# Minibinder design review: the Mth938-like protein of Desulfofervidus auxilii

The target was an Mth938-like domain-containing protein from Desulfofervidus auxilii. Its site combined an N-terminal strand and loop with neighboring loops and the C-terminus.

Target sequence: MIEQYHFGHIVINGKAYNSDVIVTKDNVFSSWWRKEGHKVYWEDLERFITPEIKTVILGTGASGLMQPTTELKQKLAERGIELIAMPTKKAIEVFNSYIKEKKEVLGGFHLTC

Starting design, a helical minibinder of 84 residues: SAVEETWAGINAVVDSMNLEQLERALEDVPAIEENFDEFAAEQFEDLREDYDLDEADRRLYRREMARWARRVRRRARRERRLNQ

In silico complex, binder last:
Amino acid sequence: MIEQYHFGHIVINGKAYNSDVIVTKDNVFSSWWRKEGHKVYWEDLERFITPEIKTVILGTGASGLMQPTTELKQKLAERGIELIAMPTKKAIEVFNSYIKEKKEVLGGFHLTC
Amino acid sequence: SAVEETWAGINAVVDSMNLEQLERALEDVPAIEENFDEFAAEQFEDLREDYDLDEADRRLYRREMARWARRVRRRARRERRLNQ
């Protein structure tokens, strides 16, 4: 469960992080760095996607600057994976709702702009 | 204070960044500076949802965000020089 988010700061299962994260029901991967700072390509997510993941939720930052590429959208669609992208504060609410409903979700959260 | 703790964590990350990471962090800086007072106030209000904060905390938050932006720029300039 994601417990708190503010600019540059997120608390997940009682632990604080100050860099971008990948979050699933079982794991938090800190220091998520991308090929481009405000774009998400398939190669930025591929290593975290397991066969059971049905939804990817992207927190696009406080100002929504991080955006999925057309290439990522196509790769996810080809695999039947739903993509939800929205500003990080709202994205976290959606992510927590999916976790509570036992849905198989991967979250990628940009903590700054 | 909650403000001090928040920015200590954020700045610790900046201090550990290599050049590639700093270049990505620099992408935020112009966007923040464009509407700085409004952006800082919005982010402070988000923090106030979880903490009992006052006007001194608001001023500190604004200062820390400005210092962070300058810190990212300074670190990037230093790292570029060292990598030439």

Target F7 lay at the center, surrounded by binder W7, I32, F39, Q43, M65 and W68. Binder helix 2 ran past target W33 to H38 and the C-terminus, while helix 3 met target Q4, H6 and K89.

All structures and binding effects were computed by a predictive model, not measured. Each round mutated the parent, the best design up to that point. Residues below belong to the binder unless marked as the target's.

## Helix 2 and the pocket around target F7

Round 1, D28L+Y61R, was predicted to impair binding severely. D28 had hydrogen-bonded to target H38 and T112, which leucine's side chain cannot do, while Y61 had only grazed target F7. The lost bonds were a plausible cause, but the variant could not be placed reliably.

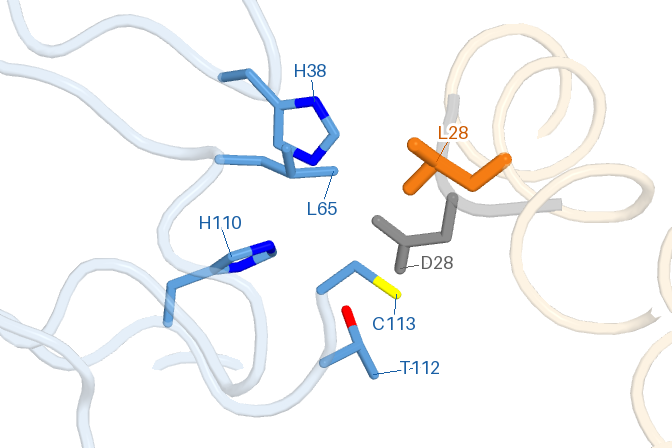
D28L laid onto the parent's pose near target H38, T112 and C113, with the old side chain gray, the new one orange and target residues blue. These views use one predicted model apiece and draw its polar contacts as dashes; the text goes by what most predictions agree on, which may be fewer bonds.

With Y61V+M65F in round 2, predicted binding was far weaker, and no dependable complex emerged. Both positions had bordered target F7, M65 more closely, so shrinking one side chain and stiffening the other may have distorted the pocket.

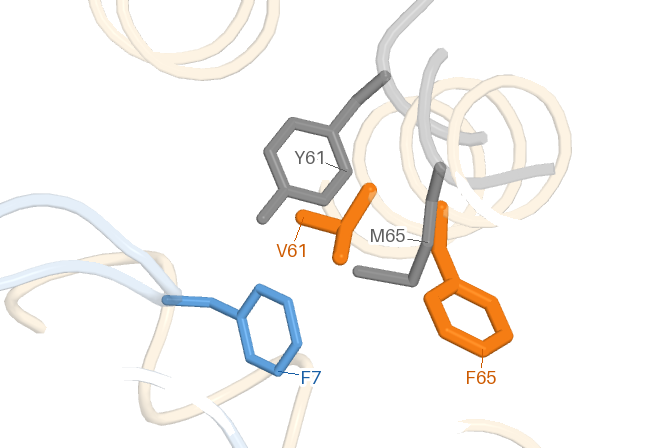
Y61V+M65F beside target F7.

Round 3 tried E27R+L47I, and predicted binding was weaker. E27 had hydrogen-bonded to the backbone of target H38, a residue that arginine scarcely reached. I47 stayed against target H6 and added a backbone hydrogen bond, leaving the charge reversal as the likelier cause.

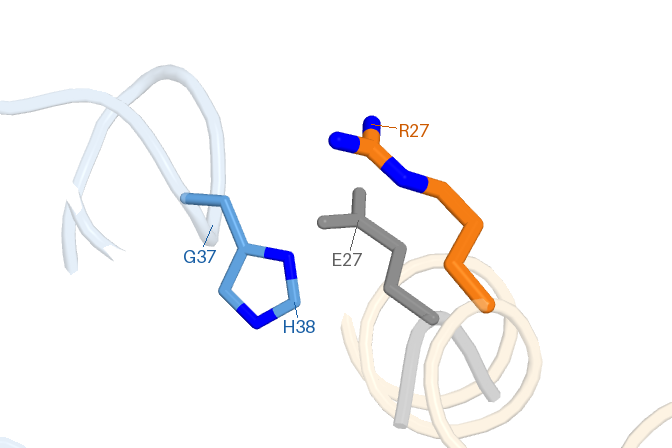
E27R near target G37 and H38.

## Helices 1 and 3 along the target's N-terminal region

In round 4, L47V+D50Y was predicted to impair binding greatly. L47 had rested on target H6, and D50 had hydrogen-bonded to target Q4 and H6. A bulky ring may fit this polar patch poorly, though the new pose was too uncertain to tell.

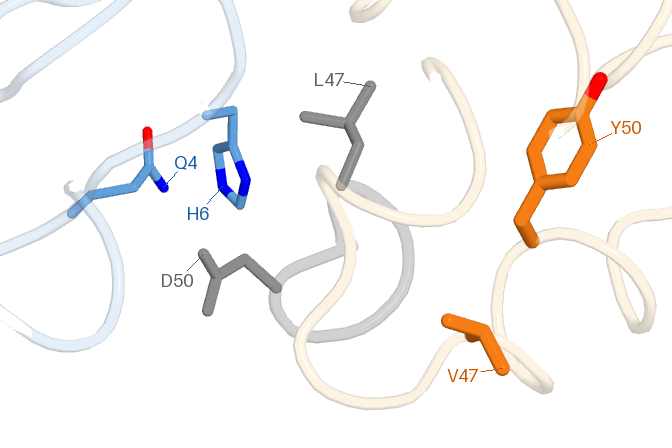
L47V+D50Y laid onto the parent's pose at target Q4 and H6.

Round 5 combined V13I+D46E+L47I+Y51M and gave much weaker predicted binding. Both isoleucines kept their predecessors' contacts. E46 retained the salt bridge to target K89 but lost the backbone hydrogen bond to target H6, and neither M51 nor D50 bonded to target Q4. E49 also lost its salt bridge, suggesting that modest substitutions had together loosened helix 3's polar network.

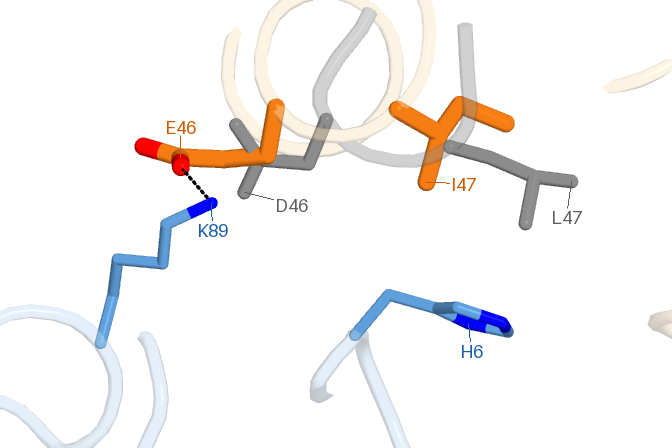
D46E+L47I with target H6 and K89.

For T6N+M17E+E27Q+D50N, round 6, predicted binding was far weaker. N50 kept a hydrogen bond to target H6 but not Q4, and Q27 bonded to the backbone of target G37 instead of H38. R24 traded its bond to the target backbone for a salt bridge with target D20, close to the like charge of target R34. N6 and E17 made little or no contact, and no single cause could be isolated.

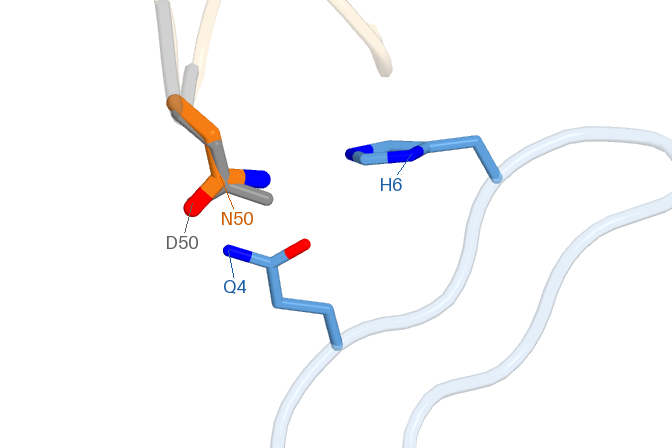
D50N facing target Q4 and H6.

Round 7's V13A+D52P+A69Q+R70Q was predicted to impair binding sharply, leaving no trustworthy pose. Only V13 had held a steady contact, with target N18. Alanine offers less surface there, and proline might have strained the binder's loop, but the contacts could not settle the cause.

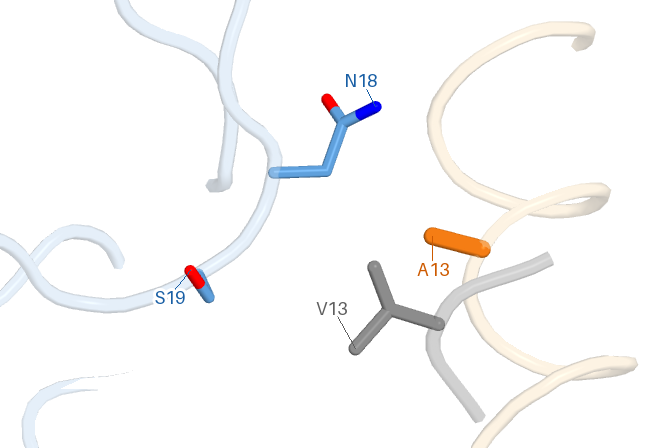
V13A next to target N18 and S19.

## Helix 2 along the target's W33 to H38 loop

D28Y+M65W, in round 8, made predicted binding much weaker. Tyrosine leaned on target H38 without aspartate's hydrogen bonds, and tryptophan, despite its size, hardly met target F7. E27 and D50 each lost a hydrogen bond and I32 left target F7, as though the larger rings had wedged the surfaces apart.

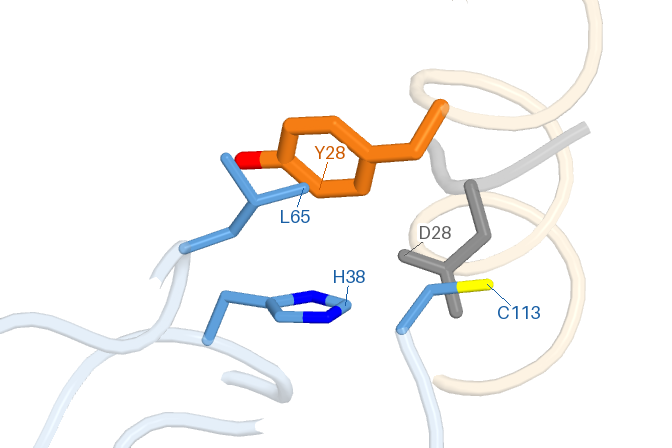
D28Y near target H38, L65 and C113, with the parent laid onto the new pose.

Round 9 introduced R24Q+D46S, which was predicted to improve binding and became the parent. Q24 bonded to the backbone of target R34 rather than K35 and, along with M17, lay against target W33. S46 gave up the salt bridge to target K89 but added a hydrogen bond to target H6. Removing a positive charge near target R34 may have helped, as may the short hydroxyl side chain; together they apparently outweighed contacts lost at E27 and D50.

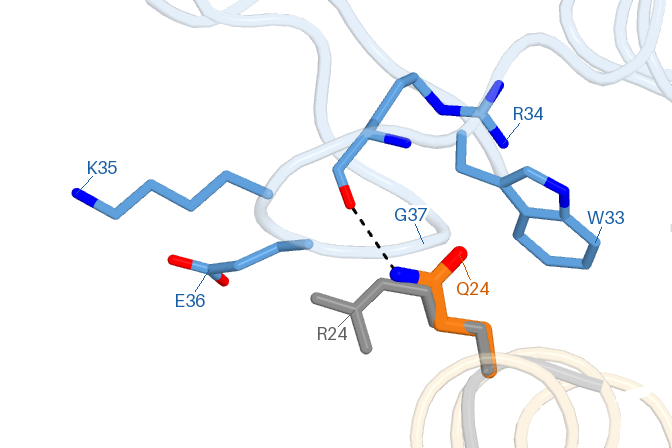
R24Q along target W33 to G37.

In round 10, Q24F+W68M left predicted binding about the same and was not kept. Phenylalanine covered more of the target loop but gave up the bond to target R34, perhaps an even trade. Methionine preserved the contact with target F7.

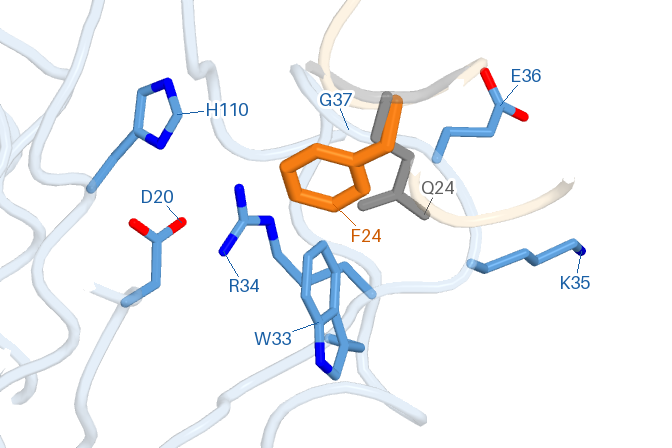
Q24F with target D20, W33 to G37 and H110.

## Around target H6, F7 and G8

Round 11 paired I10L+W68Y; predicted binding was stronger, and both were carried forward. Leucine reached target F7 as well as G8, whereas Y68 withdrew from target F7 and just brushed target T112. A31 also met target C113. The smaller ring and differently branched side chain may have let the surfaces settle closer.

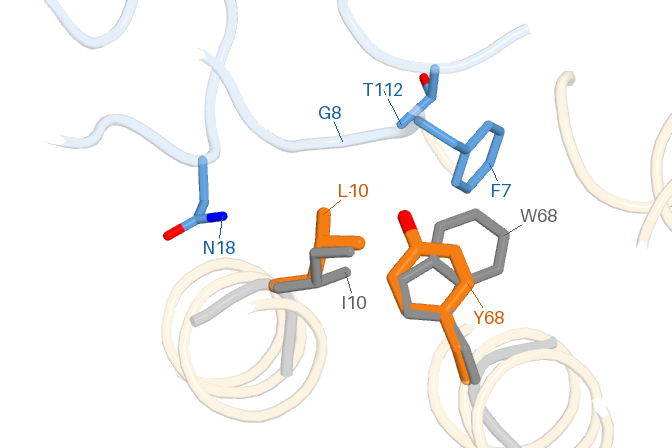
I10L+W68Y among target F7, G8, N18 and T112.

W7I+E49Y followed in round 12 and was predicted to impair binding heavily. Isoleucine lost tryptophan's contact with target F7, and tyrosine touched target K89 without a charge to pair with it. Either loss could have mattered.

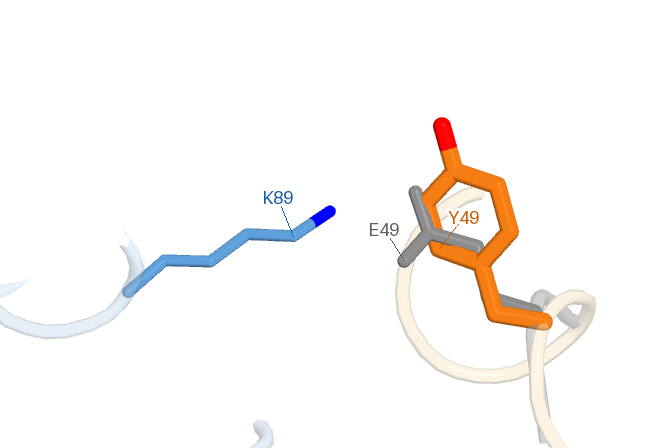
E49Y beside target K89.

After T6K+Q43Y in round 13, predicted binding was far weaker. K6 gained a hydrogen bond to the backbone of target F7, but position 43 moved from target F7 to H6. I32, E49 and D50 lost contacts with target C113, K89 and Q4, respectively, so the tyrosine may have displaced helix 3.

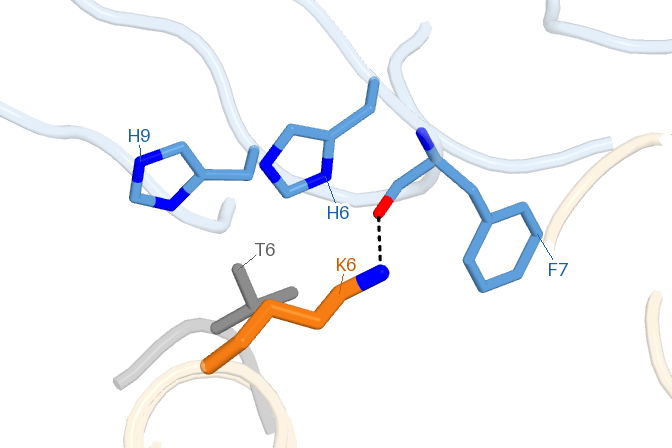
T6K near target H6, F7 and H9.

Round 14, T6Y+G9E, made little difference to predicted binding, and the parent stayed. Y6 added contact with target H9 and a bond to the backbone of target F7, while E9 remained peripheral. These gains, and others at E27 and Y68, were perhaps offset by losses at M17, Q43 and Y51.

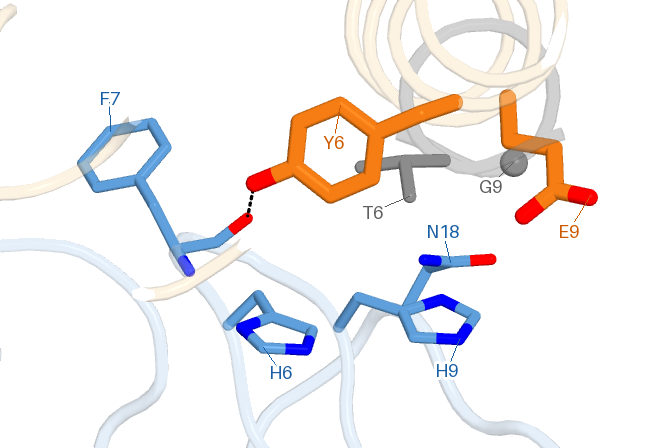
T6Y+G9E with target H6, F7, H9 and N18.

## The central pocket and its polar flanks

In round 15, D28N+L47Q gave far weaker predicted binding. The binder shifted: N28 lay against target L65 instead of bonding to target H38 and T112, Q47 left target H6, and W7 and Q24 lost contacts. Since asparagine nearly matches aspartate in shape, the charge may have mattered, although L47Q could also have contributed.

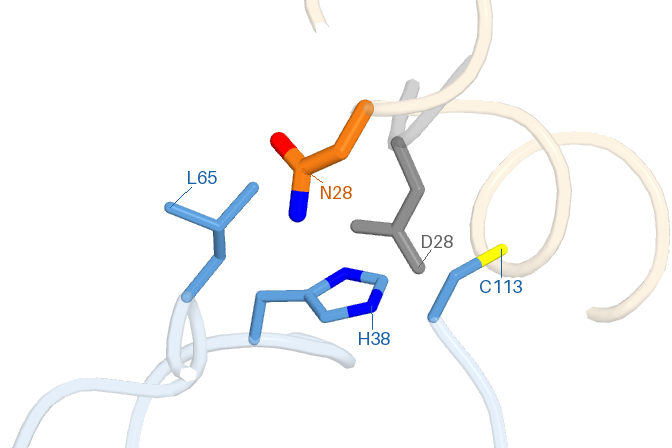
D28N near target H38, L65 and C113, with the parent laid onto the new pose.

Round 16 tested L47Q+D50H, which was predicted to impair binding severely. Q47 still touched target H6 and H50 target Q4, while M17, E27 and Y51 lost contacts. The local contacts did not explain so large an effect.

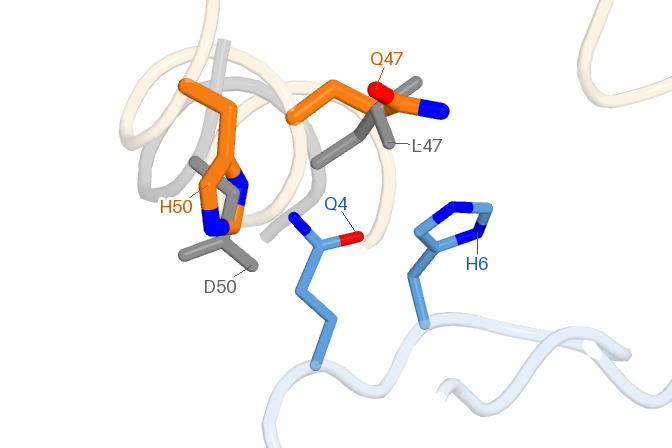
L47Q+D50H at target Q4 and H6.

With W7F+L10I in round 17, predicted binding was essentially unchanged, and neither was retained. The new phenylalanine had no lasting target contact, but I10 matched leucine's contacts and Y68 reached target F7, possibly compensating. Direct contact from position 7 thus seemed dispensable here.

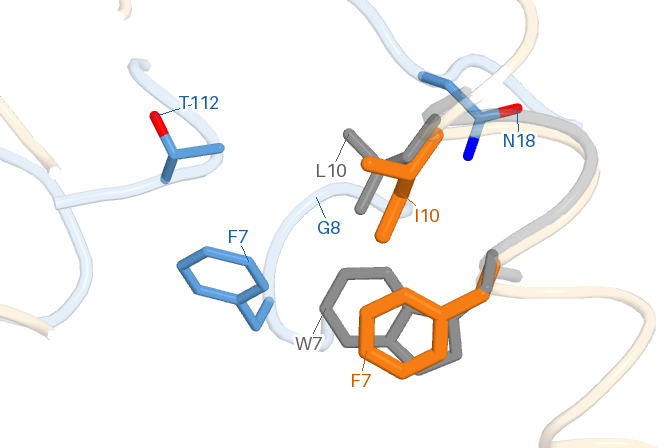
W7F+L10I around target F7, G8, N18 and T112.

## Position 24 and target R34

Round 18's Q24W+E27H made predicted binding weaker. Tryptophan spread across target W33 to G37 but lost the bond to the backbone of target R34, and histidine lost E27's bond to target H38. Because an aromatic residue at 24 had been tolerated in round 10, E27H was the more likely cause.

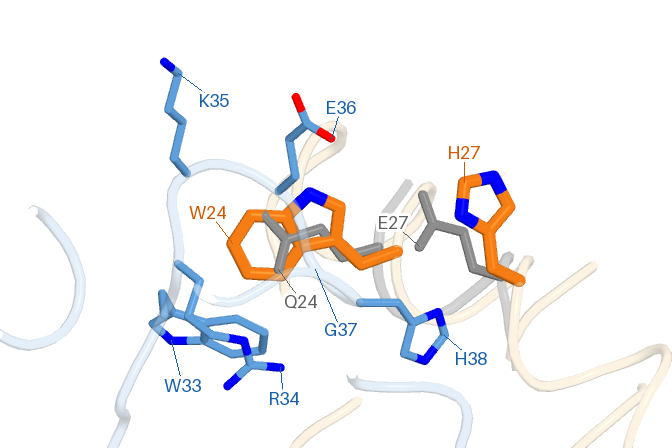
Q24W+E27H along target W33 to H38.

Round 19 brought A2V+T6Q+Q24E+P30E, which was predicted to improve binding and was kept. E24 formed a salt bridge with target R34 and lay against target W33, G37 and H38, despite the nearby negative charge of target D20. Position 6 moved from target H6 to H9, L10 reached target T112, and V2 and E30 made no steady contact. The new charge pair was a plausible explanation, but it was never tested alone.

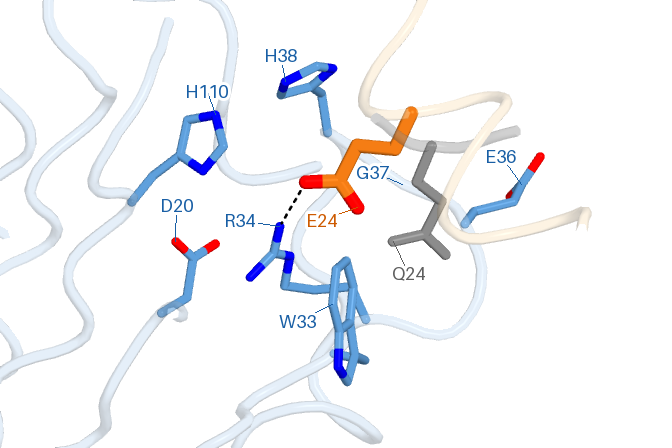
Q24E with target D20, W33, R34, G37 and H38.

## The whole interface

The best design came from round 19 and carried A2V+T6Q+I10L+R24E+P30E+D46S+W68Y relative to the start. Its predicted binding was far stronger than the starting design's, and its interface was modelled with confidence.

Final sequence: SVVEEQWAGLNAVVDSMNLEQLEEALEDVEAIEENFDEFAAEQFESLREDYDLDEADRRLYRREMARYARRVRRRARRERRLNQ

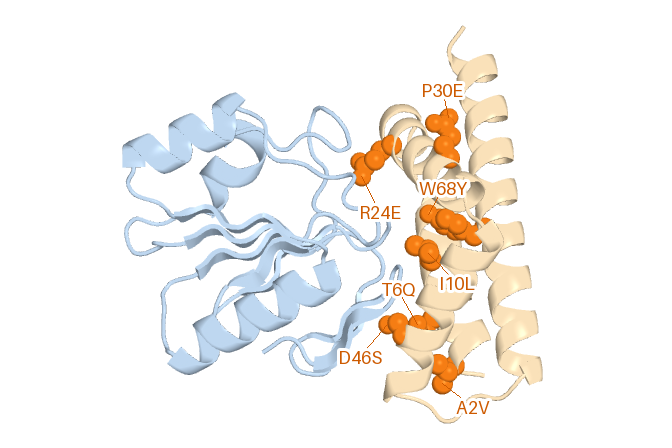
The final complex, with the target pale blue, the binder pale orange and side chains that differ from the start as orange spheres.

The predictions favored a largely hydrophobic pocket for target F7, formed by W7, L10, I32, F39 and Q43, with A31, I32 and F39 covering target C113. On helix 2, they favored aspartate at 28, bonded to target H38, H110 and T112, and glutamate at 27 beside target H38. At 24, the preferred designs had glutamine or glutamate rather than arginine near target R34, with M17 and Q21 against target W33. On helix 3, they had a small polar S46, a hydrophobic L47 and an acidic D50 at target H6, with E49 paired to target K89 and Y51 bonded to target Q4.

Every variant that replaced E27, D28, L47 or D50 had weaker predicted binding, as did those placing new aromatic rings at 43, 49 or 65, although all carried other mutations too. Positions 6, 10, 24 and 68 allowed more variety. Overall, the predictions favored keeping the hydrogen bonds on both sides of the pocket over trading them for bulk.